The target is a STAS-like domain-containing protein from Marinobacter.

Target sequence: MNTEKYTINGCSLASRSAAVSEREKLASAISRGSVIIYDLSSVVSVSSSYADELFGVLVMQFGLDKVLDSLKVVGANKGVLRVIAEAMKERTTVNAA

Starting nanobody, numbered sequentially along the chain: QVQLQESGGGLVQPGGSLRLSCTASESIDDSITMGWYRQISGKERELVARIEMRGPIADYSDSVKGRFTITRDNTKNTVYLQMNSLKRGDTAVYYCNAFIIGEDDLRQIWGQGTQVTVSS

A model of the two together, with the target as the first chain:
């Protein structure tokens, strides 16, 4: 197991292409079994579309449990955390086998 | 830390009803969803029902739709699962779950589980 730290330096996160780039980094780290410390301390706001593309799609790909165990968001304000949590909720499936 | 306390499980005949309760130790206003999972012996834990804590939406697995109803009372920090027309296949340990914004993270919180047994 390895711990990797990533920092977002933007304050207003809204670009889908930037979200895709970040997601690919995080997905690669999760796939190799790393625990990620993801520092969002500079972030003031996140659009719903950015949160979905980054965090929502990770949940769709790996499941909520794996994402929460592997990706530790730090430094985020409550408003940002709520937008992220809503995106994660929207991708959590109800219909199990 | 938020803790979840379940109650209401037990033994019931097929066709019977039970009502499960899950009370949170603190305000659930920071909860995104609360709900119920179940673990049927020999199987993985599966989502049964989920309710949004800040909206009107409740979701159900296909296997319980029309028979189970989830409701909430935010003033009592409690969610309920009304289980009607119970079948032997509903026999499982039922776990309360909350998806919450913690002090500095996002997390899931689990109750200890309550046994529901449907047997004739």

All structures and binding outcomes here are computed predictions, not measurements.

## Variant 1

The binder takes two swaps, isoleucine 32 to valine and glutamine 108 to asparagine. Predicted affinity increases, and this becomes the working design. In CDR1, the smaller Val32 stays against target Lys89 but leaves Ala85. In CDR3, Asn108 keeps the hydrogen bond to target Asp65 and packs against Leu64 instead of Leu68. Binder Trp110 also gains a hydrogen bond to Asp65, which may contribute.

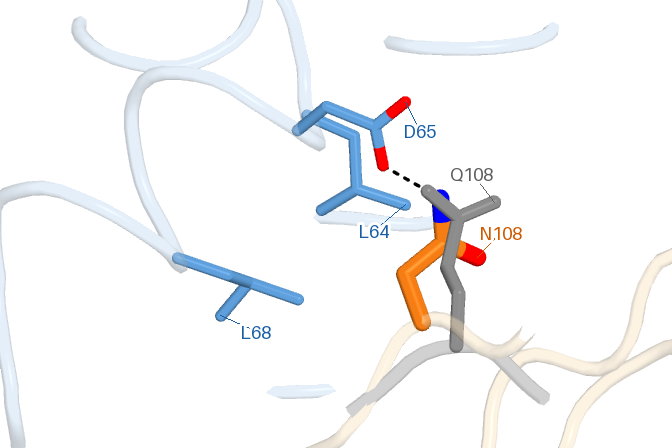
Glutamine 108 to asparagine, with the old side chain gray, the new one orange, and target Leu64, Asp65 and Leu68 blue. These views use one predicted model apiece and draw its polar contacts as dashes; the text counts only contacts that most of the models share.

## Variant 2

Threonine 33 to glutamine, glutamate 52 to tyrosine and isoleucine 101 to glutamate are expected to give a much weaker binder. Tyr52 forfeits the salt bridge to target Lys89. Ile101 lies against target Lys78, Leu81, Arg82 and Ala85, whereas Glu101 retains only Arg82, suggesting that this patch prefers nonpolar packing despite its positive charges.

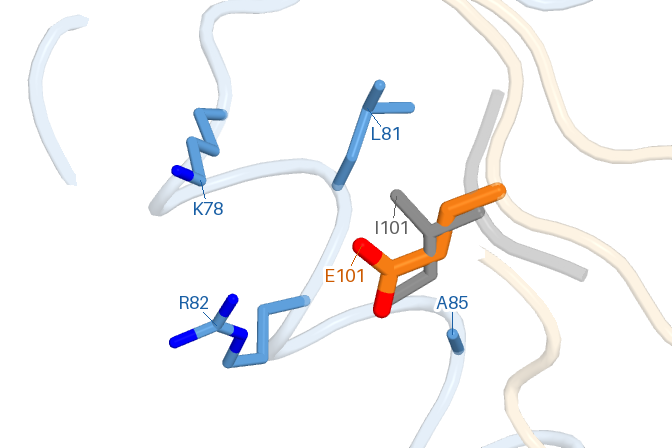
Isoleucine 101 to glutamate, beside target Lys78, Leu81, Arg82 and Ala85.

## Variant 3

With valine 32 to proline, glutamate 52 to glutamine and asparagine 108 to glutamine, predicted affinity decreases sharply. No reliable binding pose emerges, so contacts cannot explain the loss. Proline may distort CDR1 by restricting its backbone.

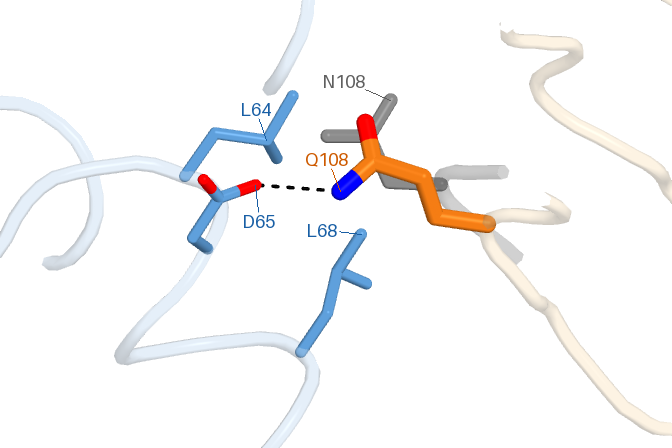
Asparagine 108 to glutamine, near target Leu64, Asp65 and Leu68.

## Variant 4

This variant combines threonine 33 to isoleucine, glutamate 52 to glutamine, alanine 58 to threonine and isoleucine 101 to valine. It is expected to be a stronger binder and becomes the working design.

Ile33 adds target Thr92 to its position's contact with Lys89, while Gln52 stays against Lys89 without the salt bridge. Val101 keeps only target Lys78 and Leu81, and position 58 makes no steady contact either way. The binder shifts, gaining hydrogen bonds from its framework Tyr37 to target Asp65 and, through backbone, between its Arg54 and target Lys89. These may outweigh the losses, though no single swap can be credited.

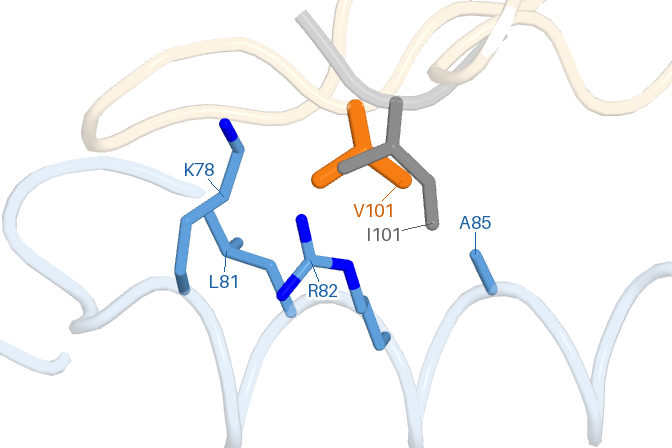
Isoleucine 101 to valine, beside target Lys78, Leu81, Arg82 and Ala85.

## Variant 5

The swaps are aspartate 30 to tyrosine, isoleucine 33 to glutamate and asparagine 108 to phenylalanine. Predicted affinity decreases greatly, and the binder's placement is uncertain. Possible causes include removing Asp30's salt bridges to target Lys78 and Arg82, and putting a charge where Ile33 packs.

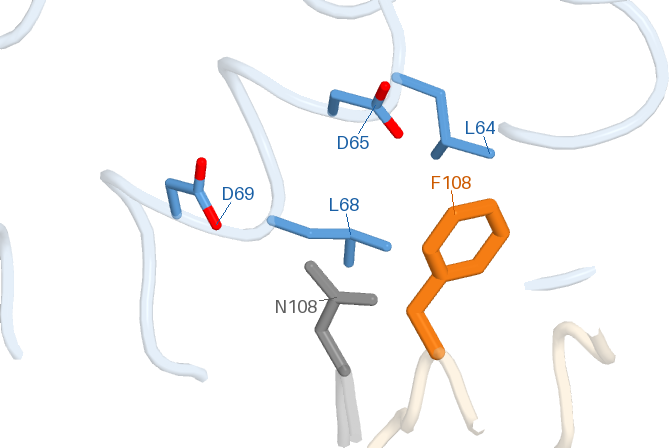
Asparagine 108 to phenylalanine, near target Leu64, Asp65, Leu68 and Asp69.

## Variant 6

Valine 101 to glutamate, glycine 102 to asparagine and aspartate 105 to phenylalanine yield what is expected to be a far weaker binder. There is no dependable pose to interpret. Glutamate at 101 again accompanies a large loss, consistent with a preference for a nonpolar side chain beside target Leu81.

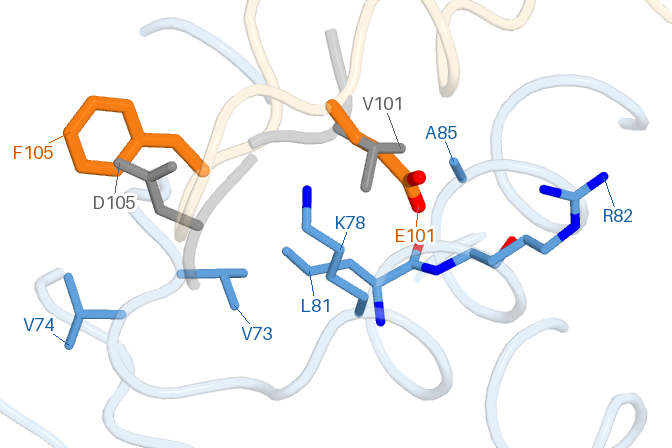
Valine 101 to glutamate and aspartate 105 to phenylalanine, near target Val74, Lys78 and Leu81.

## Variant 7

After arginine 50 to serine, glycine 102 to aspartate and leucine 106 to methionine, predicted affinity decreases steeply. Leu106 forms a backbone hydrogen bond with target Val73 and nestles against Val73, Leu81 and Ile84. Met106 leaves Val73 and extends to target Leu68, Ala85 and Met88 in a shifted pose that also loses the Tyr37 hydrogen bond. Neither Ser50 nor Asp102 makes steady contact. Broader packing apparently fails to replace the lost anchors.

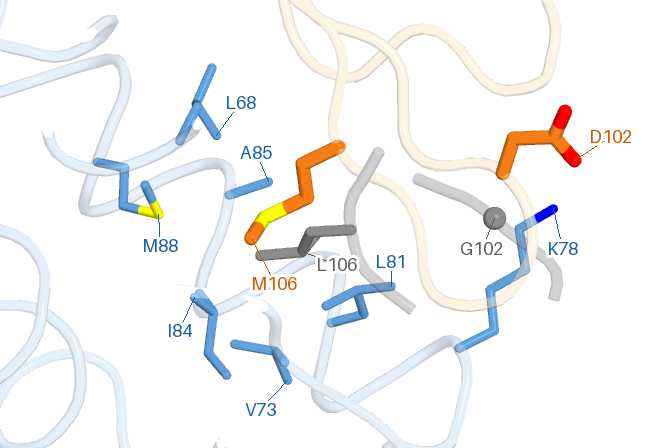
Leucine 106 to methionine and glycine 102 to aspartate, near target Val73, Lys78, Leu81 and Met88.

## Variant 8

This variant carries phenylalanine 99 to isoleucine, glycine 102 to histidine, aspartate 104 to glutamate and leucine 106 to arginine. It is expected to be a much weaker binder and cannot be placed reliably. Phe99 normally covers target Leu64, Leu68, Ala85 and Met88, so shrinking it while charging position 106 probably disrupts the hydrophobic center of the interface.

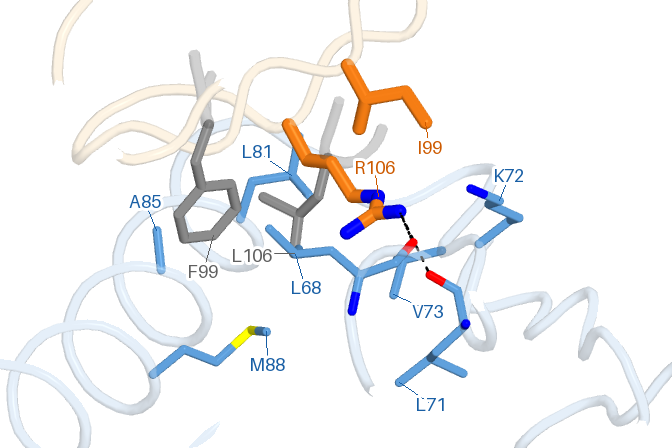
Leucine 106 to arginine and phenylalanine 99 to isoleucine, near target Leu68, Val73, Leu81 and Met88.

## Variant 9

Isoleucine 33 to tyrosine, aspartate 104 to tryptophan and leucine 106 to tyrosine bring a large decrease in predicted affinity. The pose shifts, with Tyr33 hydrogen bonding to target Glu90 and Tyr106 to the backbone of target Leu81. However, binder positions 104 and 106 lose their backbone pairing with target Gly75, Ala76 and Val73. The bulky rings may be incompatible with that arrangement.

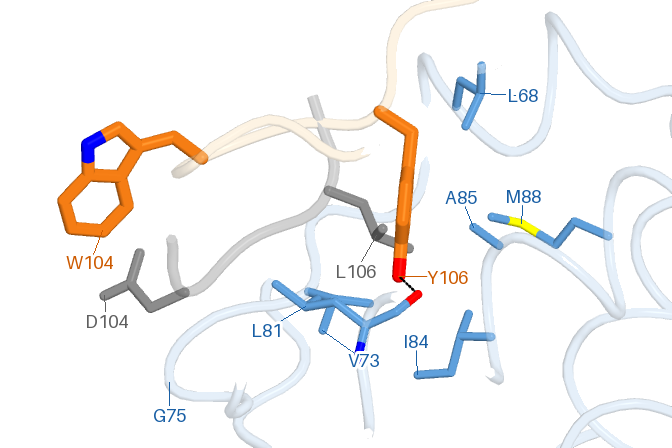
Leucine 106 to tyrosine and aspartate 104 to tryptophan, near target Val73, Gly75 and Leu81.

## Variant 10

With arginine 50 to lysine and leucine 106 to isoleucine, the design is expected to be a far weaker binder. Position 50 only grazes the target before and after. Ile106 leaves target Val73 as the binder moves, and Tyr37 separates from target Asp65. Even conservative swaps, taken together, seem able to dislodge these anchors.

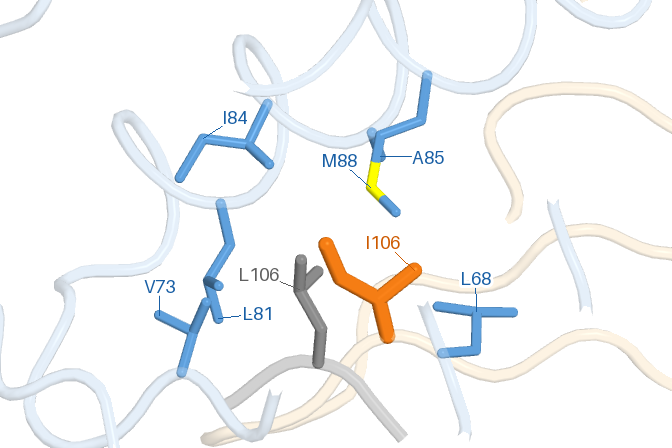
Leucine 106 to isoleucine, among target Leu68, Val73, Leu81 and Ile84.

## Variant 11

The swaps are arginine 54 to aspartate, aspartate 104 to threonine and aspartate 105 to serine. Predicted affinity increases, and all three enter the working design. Position 54 trades its backbone hydrogen bond with target Lys89 for a salt bridge, which may outweigh repulsion from nearby target Glu86. Thr104 preserves the backbone bonds to target Gly75 and Ala76, and Ser105 stays against target Val74, so neither contact needs an acidic side chain. Binder Val101 also reaches target Arg82.

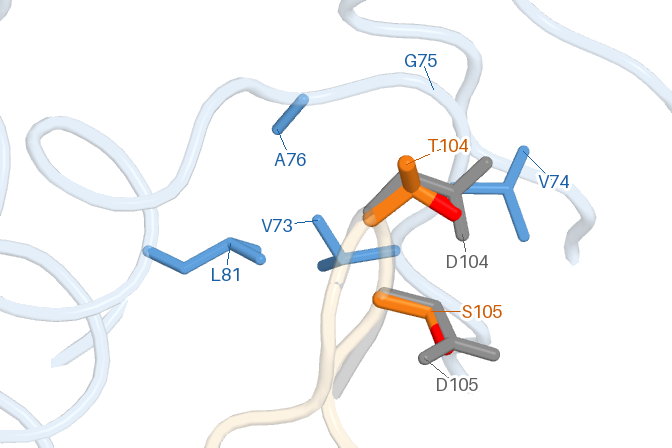
Aspartate 104 to threonine and aspartate 105 to serine, along target Val74, Gly75 and Ala76.

## Variant 12

Valine 101 to isoleucine and threonine 104 to glycine are expected to make a much weaker binder. Ile101 exchanges target Lys78 for Ala85. Gly104 loses the backbone bonds, and binder Ser105 and Leu106 detach from target Val74 and Val73. Since earlier working designs accommodate Ile101, glycine's flexibility is the likelier cause.

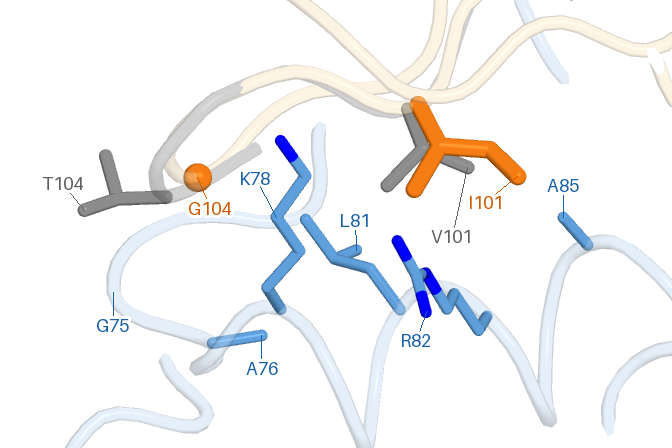
Valine 101 to isoleucine and threonine 104 to glycine, near target Gly75, Ala76 and Leu81.

## Variant 13

With glycine 55 to threonine, proline 56 to glycine and arginine 107 to glutamate, predicted affinity increases, making this the working design. Thr55 now brushes target Lys89, while positions 56 and 107 still lack steady contacts. The contacts do not explain the gain.

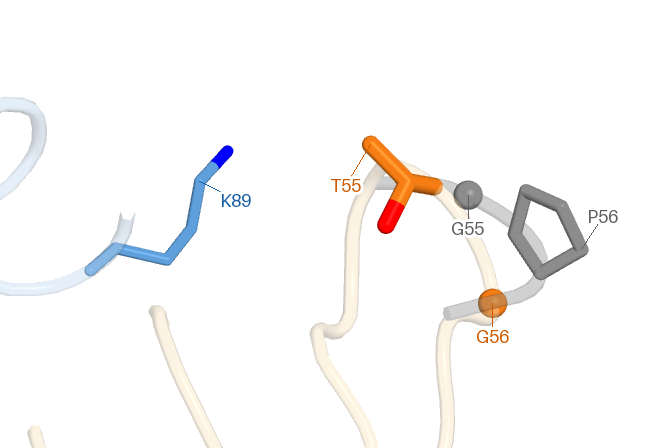
Glycine 55 to threonine and proline 56 to glycine, with target Lys89.

## Variant 14

This variant combines arginine 50 to leucine, threonine 104 to tyrosine, serine 105 to isoleucine and asparagine 108 to isoleucine. Predicted affinity decreases sharply, leaving no trustworthy pose. In the working design, Arg50 now forms a salt bridge with target Asp65. Leucine cannot supply this, which may account for part of the loss.

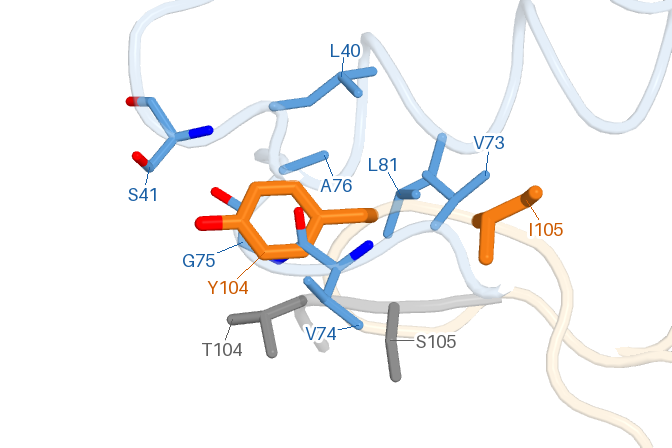
Threonine 104 to tyrosine and serine 105 to isoleucine, laid onto the working design's pose near target Val74, Gly75 and Ala76.

## Variant 15

Glutamine 52 to aspartate, aspartate 54 to glutamate and glycine 102 to tyrosine are expected to produce a far weaker binder. Both new acids form salt bridges with target Lys89. Tyr102, however, finds no steady contact, binder Val101 leaves target Arg82, and binder Glu103 loses its salt bridge to target Lys78. Glycine may permit a loop shape that larger residues disfavor.

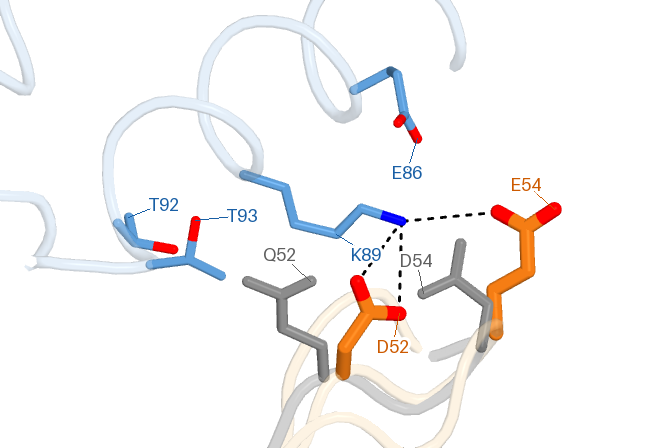
Aspartate 54 to glutamate and glutamine 52 to aspartate, near target Glu86, Lys89 and Thr92.

## Variant 16

Following isoleucine 33 to threonine and leucine 106 to isoleucine, predicted affinity decreases. Thr33 gives up close packing against target Lys89 and Thr92. Ile106 trades target Ile84 for Ala85, and binder Asn108 gains a hydrogen bond to target Asp69. The backbone bond to target Val73 survives, perhaps explaining why the loss is smaller than in variant 10.

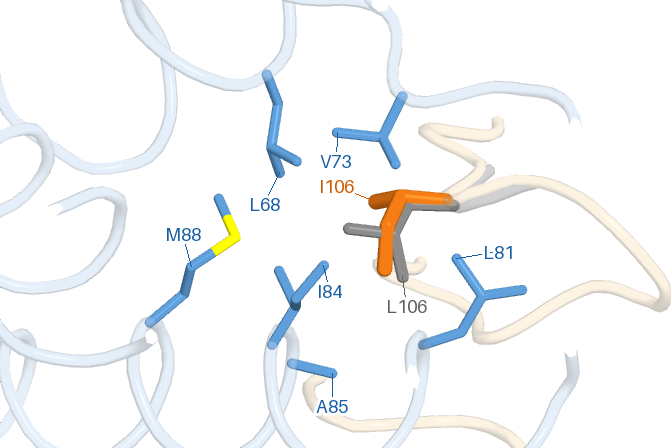
Leucine 106 to isoleucine, among target Val73, Leu81, Ile84 and Ala85.

## What the predictions favor

The best design is variant 13, which also carries the swaps of variants 1, 4 and 11. It is expected to be a much stronger binder than the starting nanobody, and its interface is predicted with confidence.

Final sequence: QVQLQESGGGLVQPGGSLRLSCTASESIDDSVIMGWYRQISGKERELVARIQMDTGITDYSDSVKGRFTITRDNTKNTVYLQMNSLKRGDTAVYYCNAFIVGETSLENIWGQGTQVTVSS

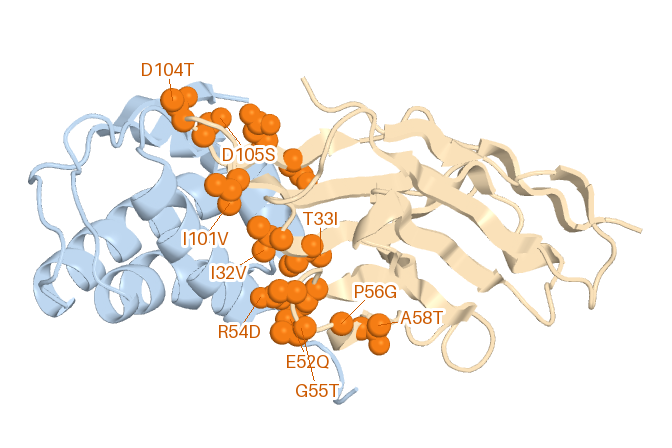
The final complex, with the target pale blue, the binder pale orange and side chains that differ from the start as orange spheres.

The predictions favor a CDR3 whose backbone at 104 and 106 pairs with target Gly75, Ala76 and Val73, with modest polar side chains at 104 and 105. Nonpolar Phe99, Val101 and Leu106 cover the target surface around Leu68, Leu81, Ile84 and Met88.

Around this center, binder Asp30 and Glu103 complement the basic patch of target Lys78 and Arg82, while binder Tyr37 and Arg50 offer target Asp65 a hydrogen bond and a positive charge. Target Lys89 is met by the binder's aliphatic Val32 and Ile33, polar Gln52 and acidic Asp54.

The predictions disfavor glutamate at 101, replacing Gly102 or Leu106, and glycine or aromatic rings at 104. Because every variant combines swaps, these preferences remain inferences. Most consistently, new side-chain contacts do not rescue predicted affinity once the CDR3 backbone pairing is lost.